# Designing a minibinder against ADP-ribose pyrophosphatase

This site on ADP-ribose pyrophosphatase from Eubacteriales mixes greasy side chains with glutamates and exposed backbone. Covering it displaces water, so a binder must bury nonpolar surface without stranding polar groups. All structures and outcomes here are model predictions, and none comes from an experiment.

Target sequence: MGKNNCSDNEMYEQTLSEEMIFEGKVFTCVTRNVKLTDGSESIREVVIHTGGACILPVDSDLNCYLVRQYRSGAGEIMLEVPAGKIEPGEEPVKCAIRELKEETGFVADKVESLGVNVATPAYCSERIHMFMATGLEYAGAEPEVHEFLGLQKIPLTTLVEMCDKGEIKDSKTVISIYKASRRLL

Starting binder, with three helices: SDTEEDKEIKRRIREAFEEAMEKNGWKKMSEEKLEGNVQYFFNFIKEGKMTLEEFLEHMYEVFLQ

Structure prediction before any mutation:
């Protein structure tokens, strides 16, 4: 045991080897043989994911525009902020602006960061950059039918109440709503 | 060329967007953007991807209530 000046370096696991188990279009799954801080060895299962951006669109009356979409992982229709994967070489804010237009048809005068969400740090590398958009204009981004039909306008105050009651389950959406409420309400 | 039915469909799409712009807290589209949106959703309807009634009901739910 070093002196009582412990450092975060003592908490890191040493990766001894790594094996790719599956490489798909959405994620890669690996196992890692690791040496724990007590010197014992273990296996970690890790999902490697490139991450994405999301964006909460808020109009001047404090109504928000969210999307409903089926999520295969959860097996249900989720109410979510517009979001998508960051493309190679794309800045997170540019991804958010692109996905806003693609999924809702809106462009915005102002886009500001709401931070980064790491939803499942125990085994998934995904990072989601969150944004809020204000000064909305409908530019018409040629959405697919189900994107257009899934769009919902909901007051920010109602969304806060829905989060309070557990009616919104998507983590990036809950965080975005609460952070927006602290800035705008 | 546009039939009378086609003209009516486009007119109703346009009116929905004009009302949405008036009733909501977002910036007005230019005439060019508005016409582009009208044509886009008109094509959706003519291609059978949605009905005019579905379009108008959704515009009401999202933008006009």
């Amino acid at each position: 045991m070093g002196k009582n000046n412990c450092s975060d370096n003592e908490m890191y696991e040493q990766t001894l080897s790594e094996e790719m188990i599956f490489e798909g279009k959405v994620f890669t799954c690996v196992t890692r043989n690791v040496k724990l801080t007590d010197g014992s060895e273990s296996i970690r299962e890790v999902v490697i994911h490139t991450g994405g951006a999301c964006i909460l669109p808020v109009d001047s009356d404090l109504n928000c525009y969210l999307v409903r979409q089926y999520r295969s992982g959860a097996g249900e229709i989720m109410l979510e902020v517009p979001a998508g994967k960051i493309e190679p070489g794309e800045e997170p804010v540019k991804c958010a602006i692109r996905e806003l237009k693609e999924e809702t048809g809106f462009v915005a005068d102002k886009v500001e960061s709401l931070g980064v969400n790491v939803a499942t740090p125990a085994y998934c590398s995904e990072r989601i950059h969150m944004f809020m958009a204000t000064g909305l204009e409908y530019a018409g981004a040629e959405p697919e039918v189900h994107e257009f039909l899934g769009l919902q306008k909901i007051p920010l105050t109602t969304l806060v109440e829905m989060c309070d009651k557990g009616e919104i389950k998507d983590s990036k959406t809950v965080i975005s709503i609460y952070k927006a409420s602290r800035r705008l309400l | 060329s546009d039939t009378e039915e086609d003209k009516e469909i486009k007119r109703r799409i346009r009116e929905a967007f004009e009302e949405a712009m008036e009733k909501n807290g977002w910036k007005k589209m230019s005439e060019e953007k508005l016409e582009g949106n009208v044509q886009y959703f008109f094509n959706f309807i003519k291609e059978g991807k949605m009905t005019l009634e579905e379009f108008l009901e959704h515009m009401y739910e999202v933008f006009l209530q």

Each step mutates the template, the best binder so far, and is compared with it.

## Step 1

Problem: What does F41->W/F44->L/K49->I do in helix 2 and the following loop?

Solution: Predicted binding is unchanged, and the template stays. W41 rests on target F148 as phenylalanine did. The smaller L44 loses target E144, and both it and I49 only graze target V145. The larger ring finds no new partner.

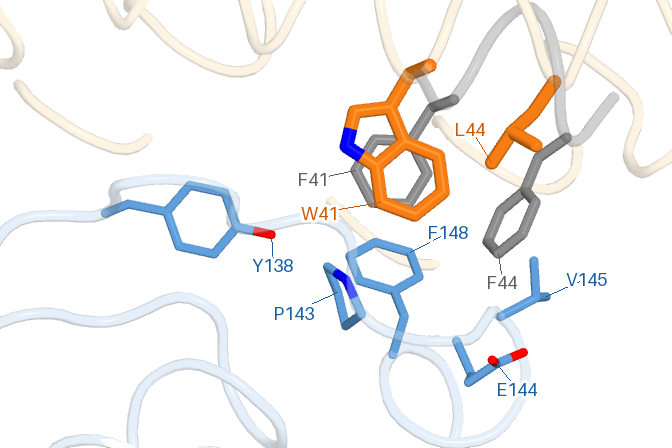
F41->W/F44->L near target V145 and F148, with old side chains gray, new ones orange and target residues blue. Throughout, dashed lines are the polar contacts of just the one model drawn; only those that persist from model to model count as bonds in the text.

## Step 2

Problem: How does K28->R/F55->Y fare?

Solution: It ranks about level and is not kept. Loop residue 28 remains positive and still only brushes target E137. In helix 3, Y55 covers target F148 like its predecessor, and its hydroxyl makes no hydrogen bond to the target.

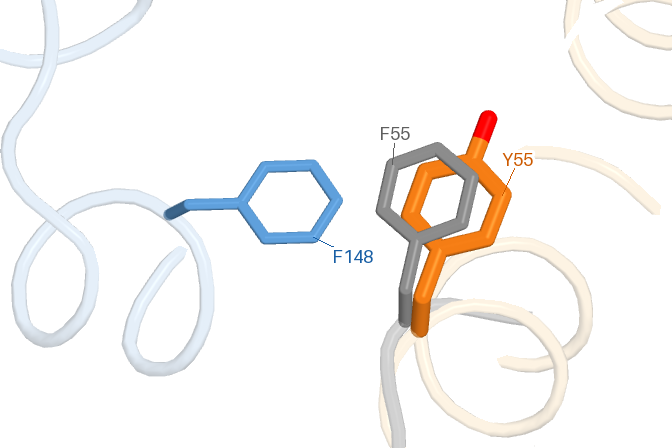
F55->Y beside target F148.

## Step 3

Problem: What follows from N37->Y/H58->L, in helices 2 and 3?

Solution: The variant ranks lower and is dropped. In the template, N37 lies against target Y138, and H58 hydrogen-bonds to the backbone of target F148. Leucine cannot make that bond, and tyrosine may be too bulky, but the variant cannot be placed reliably, so both explanations are tentative.

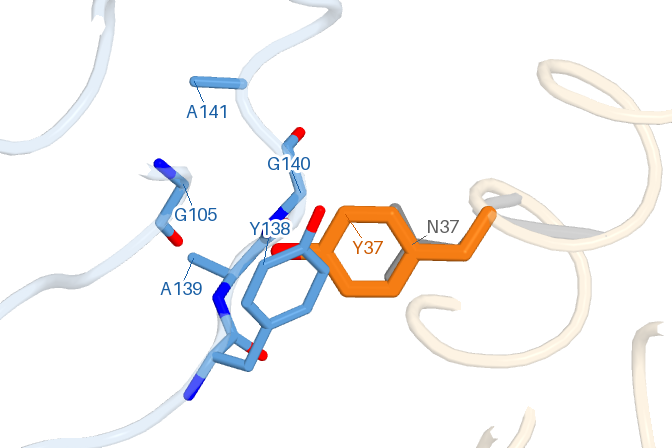
N37->Y, overlaid on the template's pose, near target Y138, G140 and A141.

## Step 4

Problem: What happens with F63->Y alone, in helix 3?

Solution: The mutation is predicted to improve binding and enters the template. F63 leaned on target Y65, whereas Y63 packs against target F106 and Y138 and hydrogen-bonds to the backbone of target T104. The hydroxyl plausibly anchors the ring there. Elsewhere, binder K27 and K28 gain backbone hydrogen bonds to target E137, while some polar contacts disappear, including K27's salt bridge to target D109.

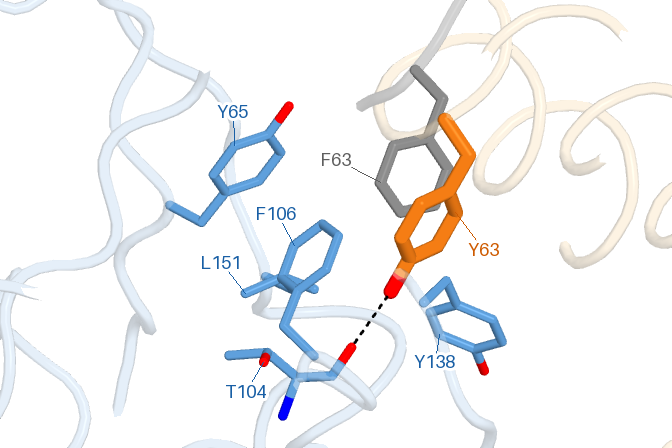
F63->Y among target Y65, T104, F106 and Y138.

## Step 5

Problem: How does Y40->Q/E61->A, in helices 2 and 3, compare?

Solution: The predicted effect is negative, so the template stands. Y40 lay on target E142 and P143 and hydrogen-bonded to their backbone; Q40 engages target A141 instead. Position 61 gives up only a glancing contact with target K153. The missing ring is the likelier cause, though binder K27 and K28 also lose their bonds to target E137.

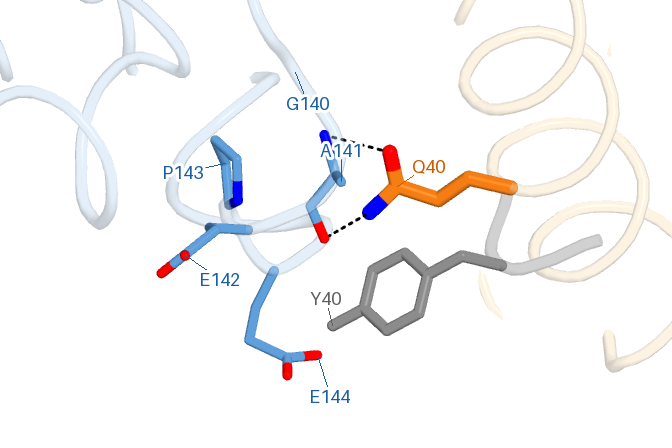
Y40->Q beside target A141, E142 and P143.

## Step 6

Problem: What is the effect of N37->Q/K49->L?

Solution: This pair ranks far higher and becomes the template. N37 was only skimming the target. One methylene longer, Q37 hydrogen-bonds to target Y138 and the backbone of A141, and lies against G140. In the loop, L49 keeps lysine's contact with target V145. The new bonds suggest that glutamine's reach matters, although neither mutation is tested alone.

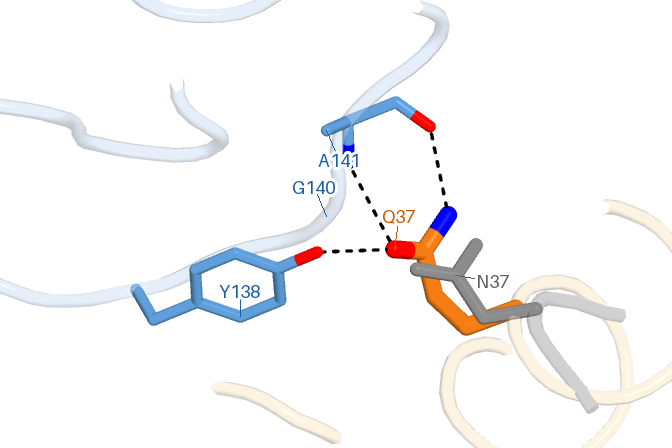
N37->Q with target Y138, G140 and A141.

## Step 7

Problem: What comes of the aromatic substitutions K28->Y/Y40->W?

Solution: The ranking hardly moves, and neither is retained. Y28 keeps lysine's contacts with target V107 and E137 and adds A139. W40 still covers target E142 and P143, but hydrogen-bonds only to the latter's backbone. Set beside step 5, this suggests that position 40 benefits from a broad ring.

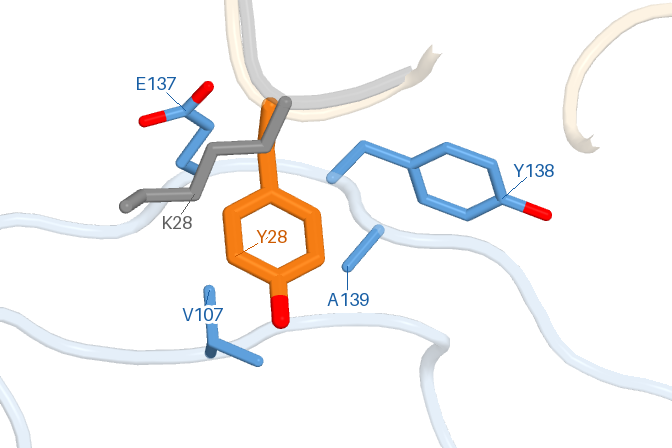
K28->Y near target V107, E137 and A139.

## Step 8

Problem: What does H58->K/E61->K do in helix 3?

Solution: Predicted binding is improved, and both lysines are carried forward. Like histidine, K58 packs against target F148, L149 and L151, but its backbone partners shift from F148 and L151 to L149 and L151. Lysine's hydrocarbon stem suits greasy neighbours, and its amine suits carbonyl oxygens. Position 61 still only grazes target K153, though its charge reversal could contribute.

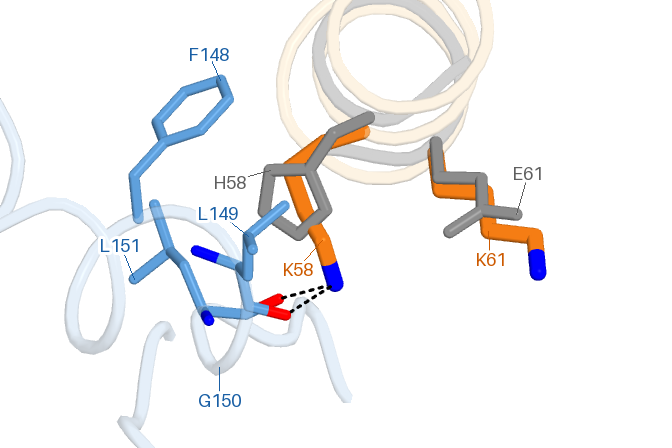
H58->K/E61->K near target F148, L149 and L151.

## Step 9

Problem: Where does K27->R/L49->I/K61->W rank?

Solution: It ranks lower and is set aside. Loop residue R27 gains a salt bridge to target E137, I49 stays on target V145, and W61 remains marginal. Binder Y40 loses its packing on target P143, but the contacts offer no clear explanation. An added salt bridge does not guarantee a better prediction.

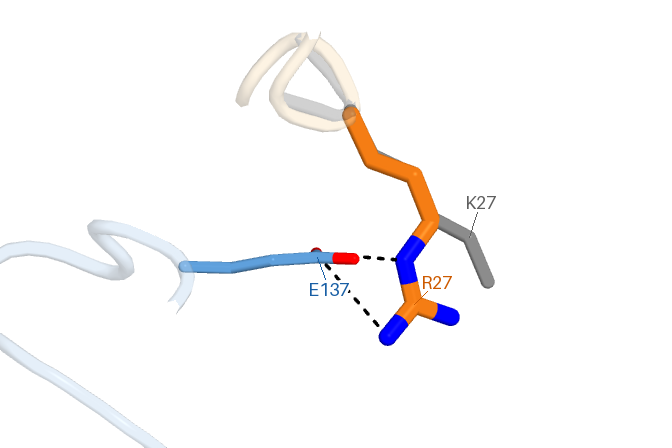
K27->R beside target E137.

## Step 10

Problem: How does W26->Y/F41->Y, in the first loop and helix 2, turn out?

Solution: The predicted effect is strongly negative, and the template holds. Y26 keeps tryptophan's packing on target F106, E137 and Y138 but loses its hydrogen bond to the L136 backbone. Y41 adds a bond to the backbone of target A141, perhaps at the cost of burying a hydroxyl. Either mutation could be responsible.

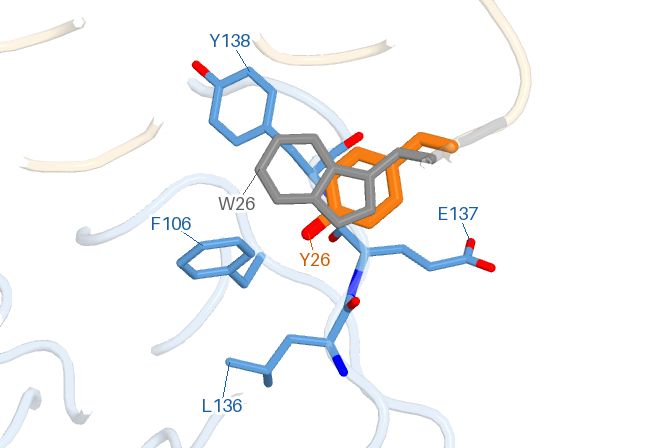
W26->Y among target F106, L136, E137 and Y138.

## Step 11

Problem: What about W26->Y/Q37->D?

Solution: Predicted binding is sharply reduced, so both are discarded. Y26 trades target F106 for A139 and again lacks the bond to L136. D37 forfeits glutamine's hydrogen bonds and brings a negative charge close to target E142, where repulsion probably adds to the loss.

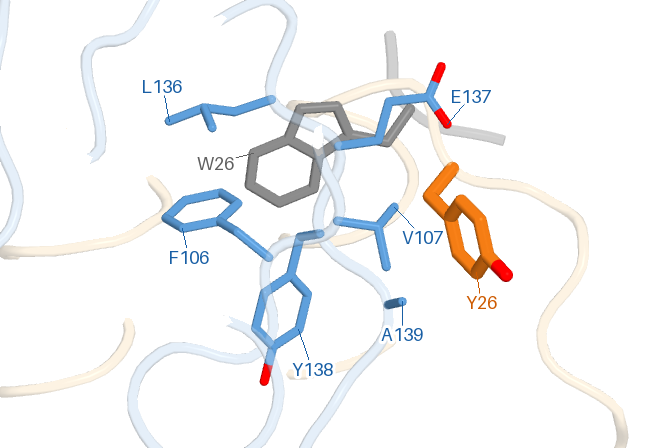
W26->Y near target F106, Y138 and A139.

## Step 12

Problem: What results from F17->Y/W26->Y/K27->N?

Solution: The variant ranks far lower and is not adopted. Y17, in helix 1, stays on target Y138, while N27 makes no lasting contact. Y26 retains only target Y138 of tryptophan's partners and adds A139, and binder Q37 loses its bond to target Y138. Three large drops share W26->Y, which implicates it without isolating it.

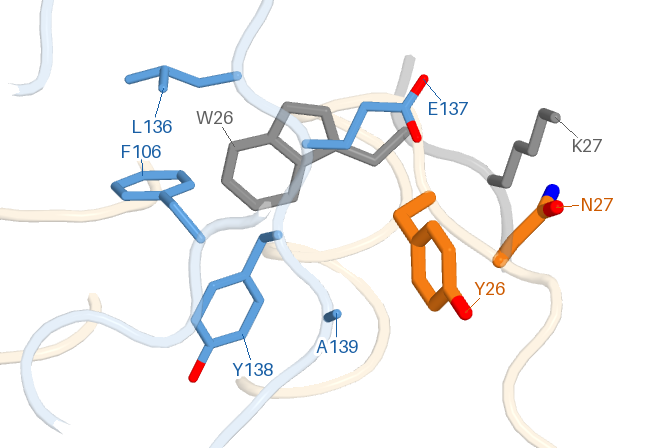
W26->Y/K27->N near target E137, Y138 and A139.

## Step 13

Problem: How does F41->T/L49->A/Y63->N compare?

Solution: It is predicted to impair binding severely and goes no further. The original side chains covered target P143 and F148 (position 41), V145 (49), and F106, Y138 and L151 (63). Shrinking all three probably removes too much packing, but the predicted placement is too uncertain to show new contacts.

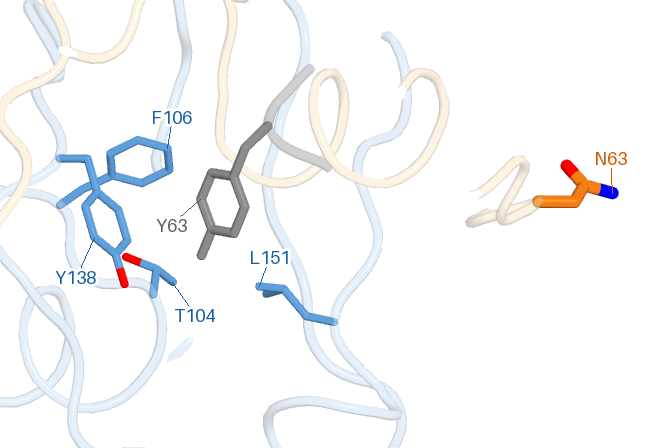
Y63->N, overlaid on the template's pose, near target T104, F106, Y138 and L151.

## Step 14

Problem: What does E35->R/F44->Y/L49->K do?

Solution: The predicted effect is neutral, leaving the template in place. Position 35, in helix 2, has no stable target contact either way. Y44 keeps target V145, adds E144 and hydrogen-bonds to the P143 backbone. K49 packs on target V145 as leucine did, and this tolerance further suggests that Q37 drove the gain in step 6.

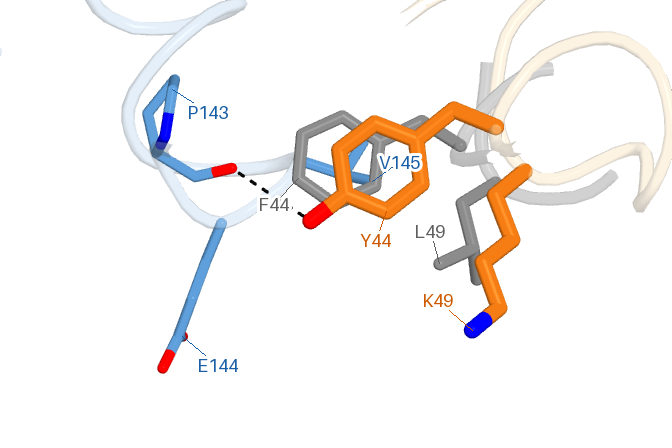
F44->Y/L49->K beside target P143, E144 and V145.

## Step 15

Problem: What is the outcome of R12->Q/M29->L/M50->I?

Solution: The variant ranks higher and becomes the template. Position 12, in helix 1, stays off the interface. In the loops, L29 adds target A139 to its contact with Y138, while I50 keeps target F148 and L149 but releases V145. Binder K28 also regains target V107 and E137. Branched side chains are less flexible than methionine and may steady the loops, but no single mutation can be credited.

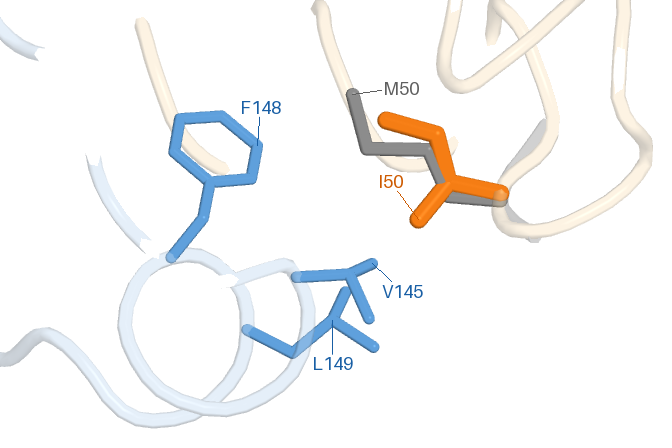
M50->I near target V145, F148 and L149.

## What this target wants

The best design comes from step 15. It carries R12->Q/M29->L/N37->Q/K49->L/M50->I/H58->K/E61->K/F63->Y and ranks far above the start, with a confidently predicted interface.

Final sequence: SDTEEDKEIKRQIREAFEEAMEKNGWKKLSEEKLEGQVQYFFNFIKEGLITLEEFLEKMYKVYLQ

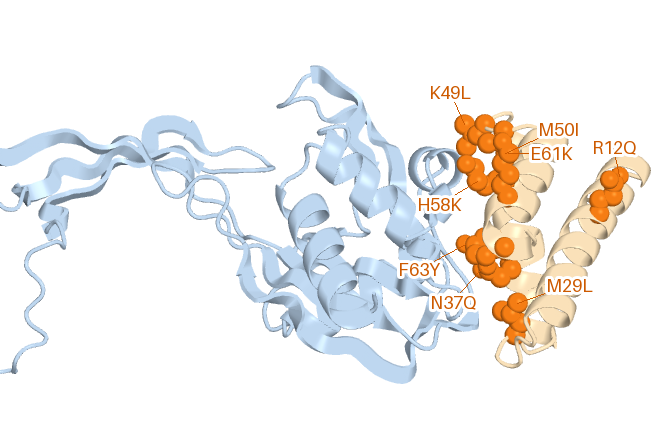
The final complex, with the target pale blue, the binder pale orange and side chains that differ from the start as orange spheres.

The predictions favor a binder that covers two greasy patches. Around target Y138, they favor binder F17, W26, L29 and Y63. Around target V145, F148 and L149, they favor rings at binder positions 41, 44 and 55 and an aliphatic residue at 50, with leucine or lysine at 49.

They also favor side chains that both pack and hydrogen-bond to target backbone: binder Y63 to T104, Q37 to A141, Y40 or W40 to P143, and K58 to L149 and L151. The best isolated evidence is for Y63.

Although the evidence comes from combined mutations, the predictions argue against tyrosine at binder position 26, aspartate at 37 near target E142, losing the ring at 40, pairing Y37 with L58, and shrinking 41, 49 and 63 together.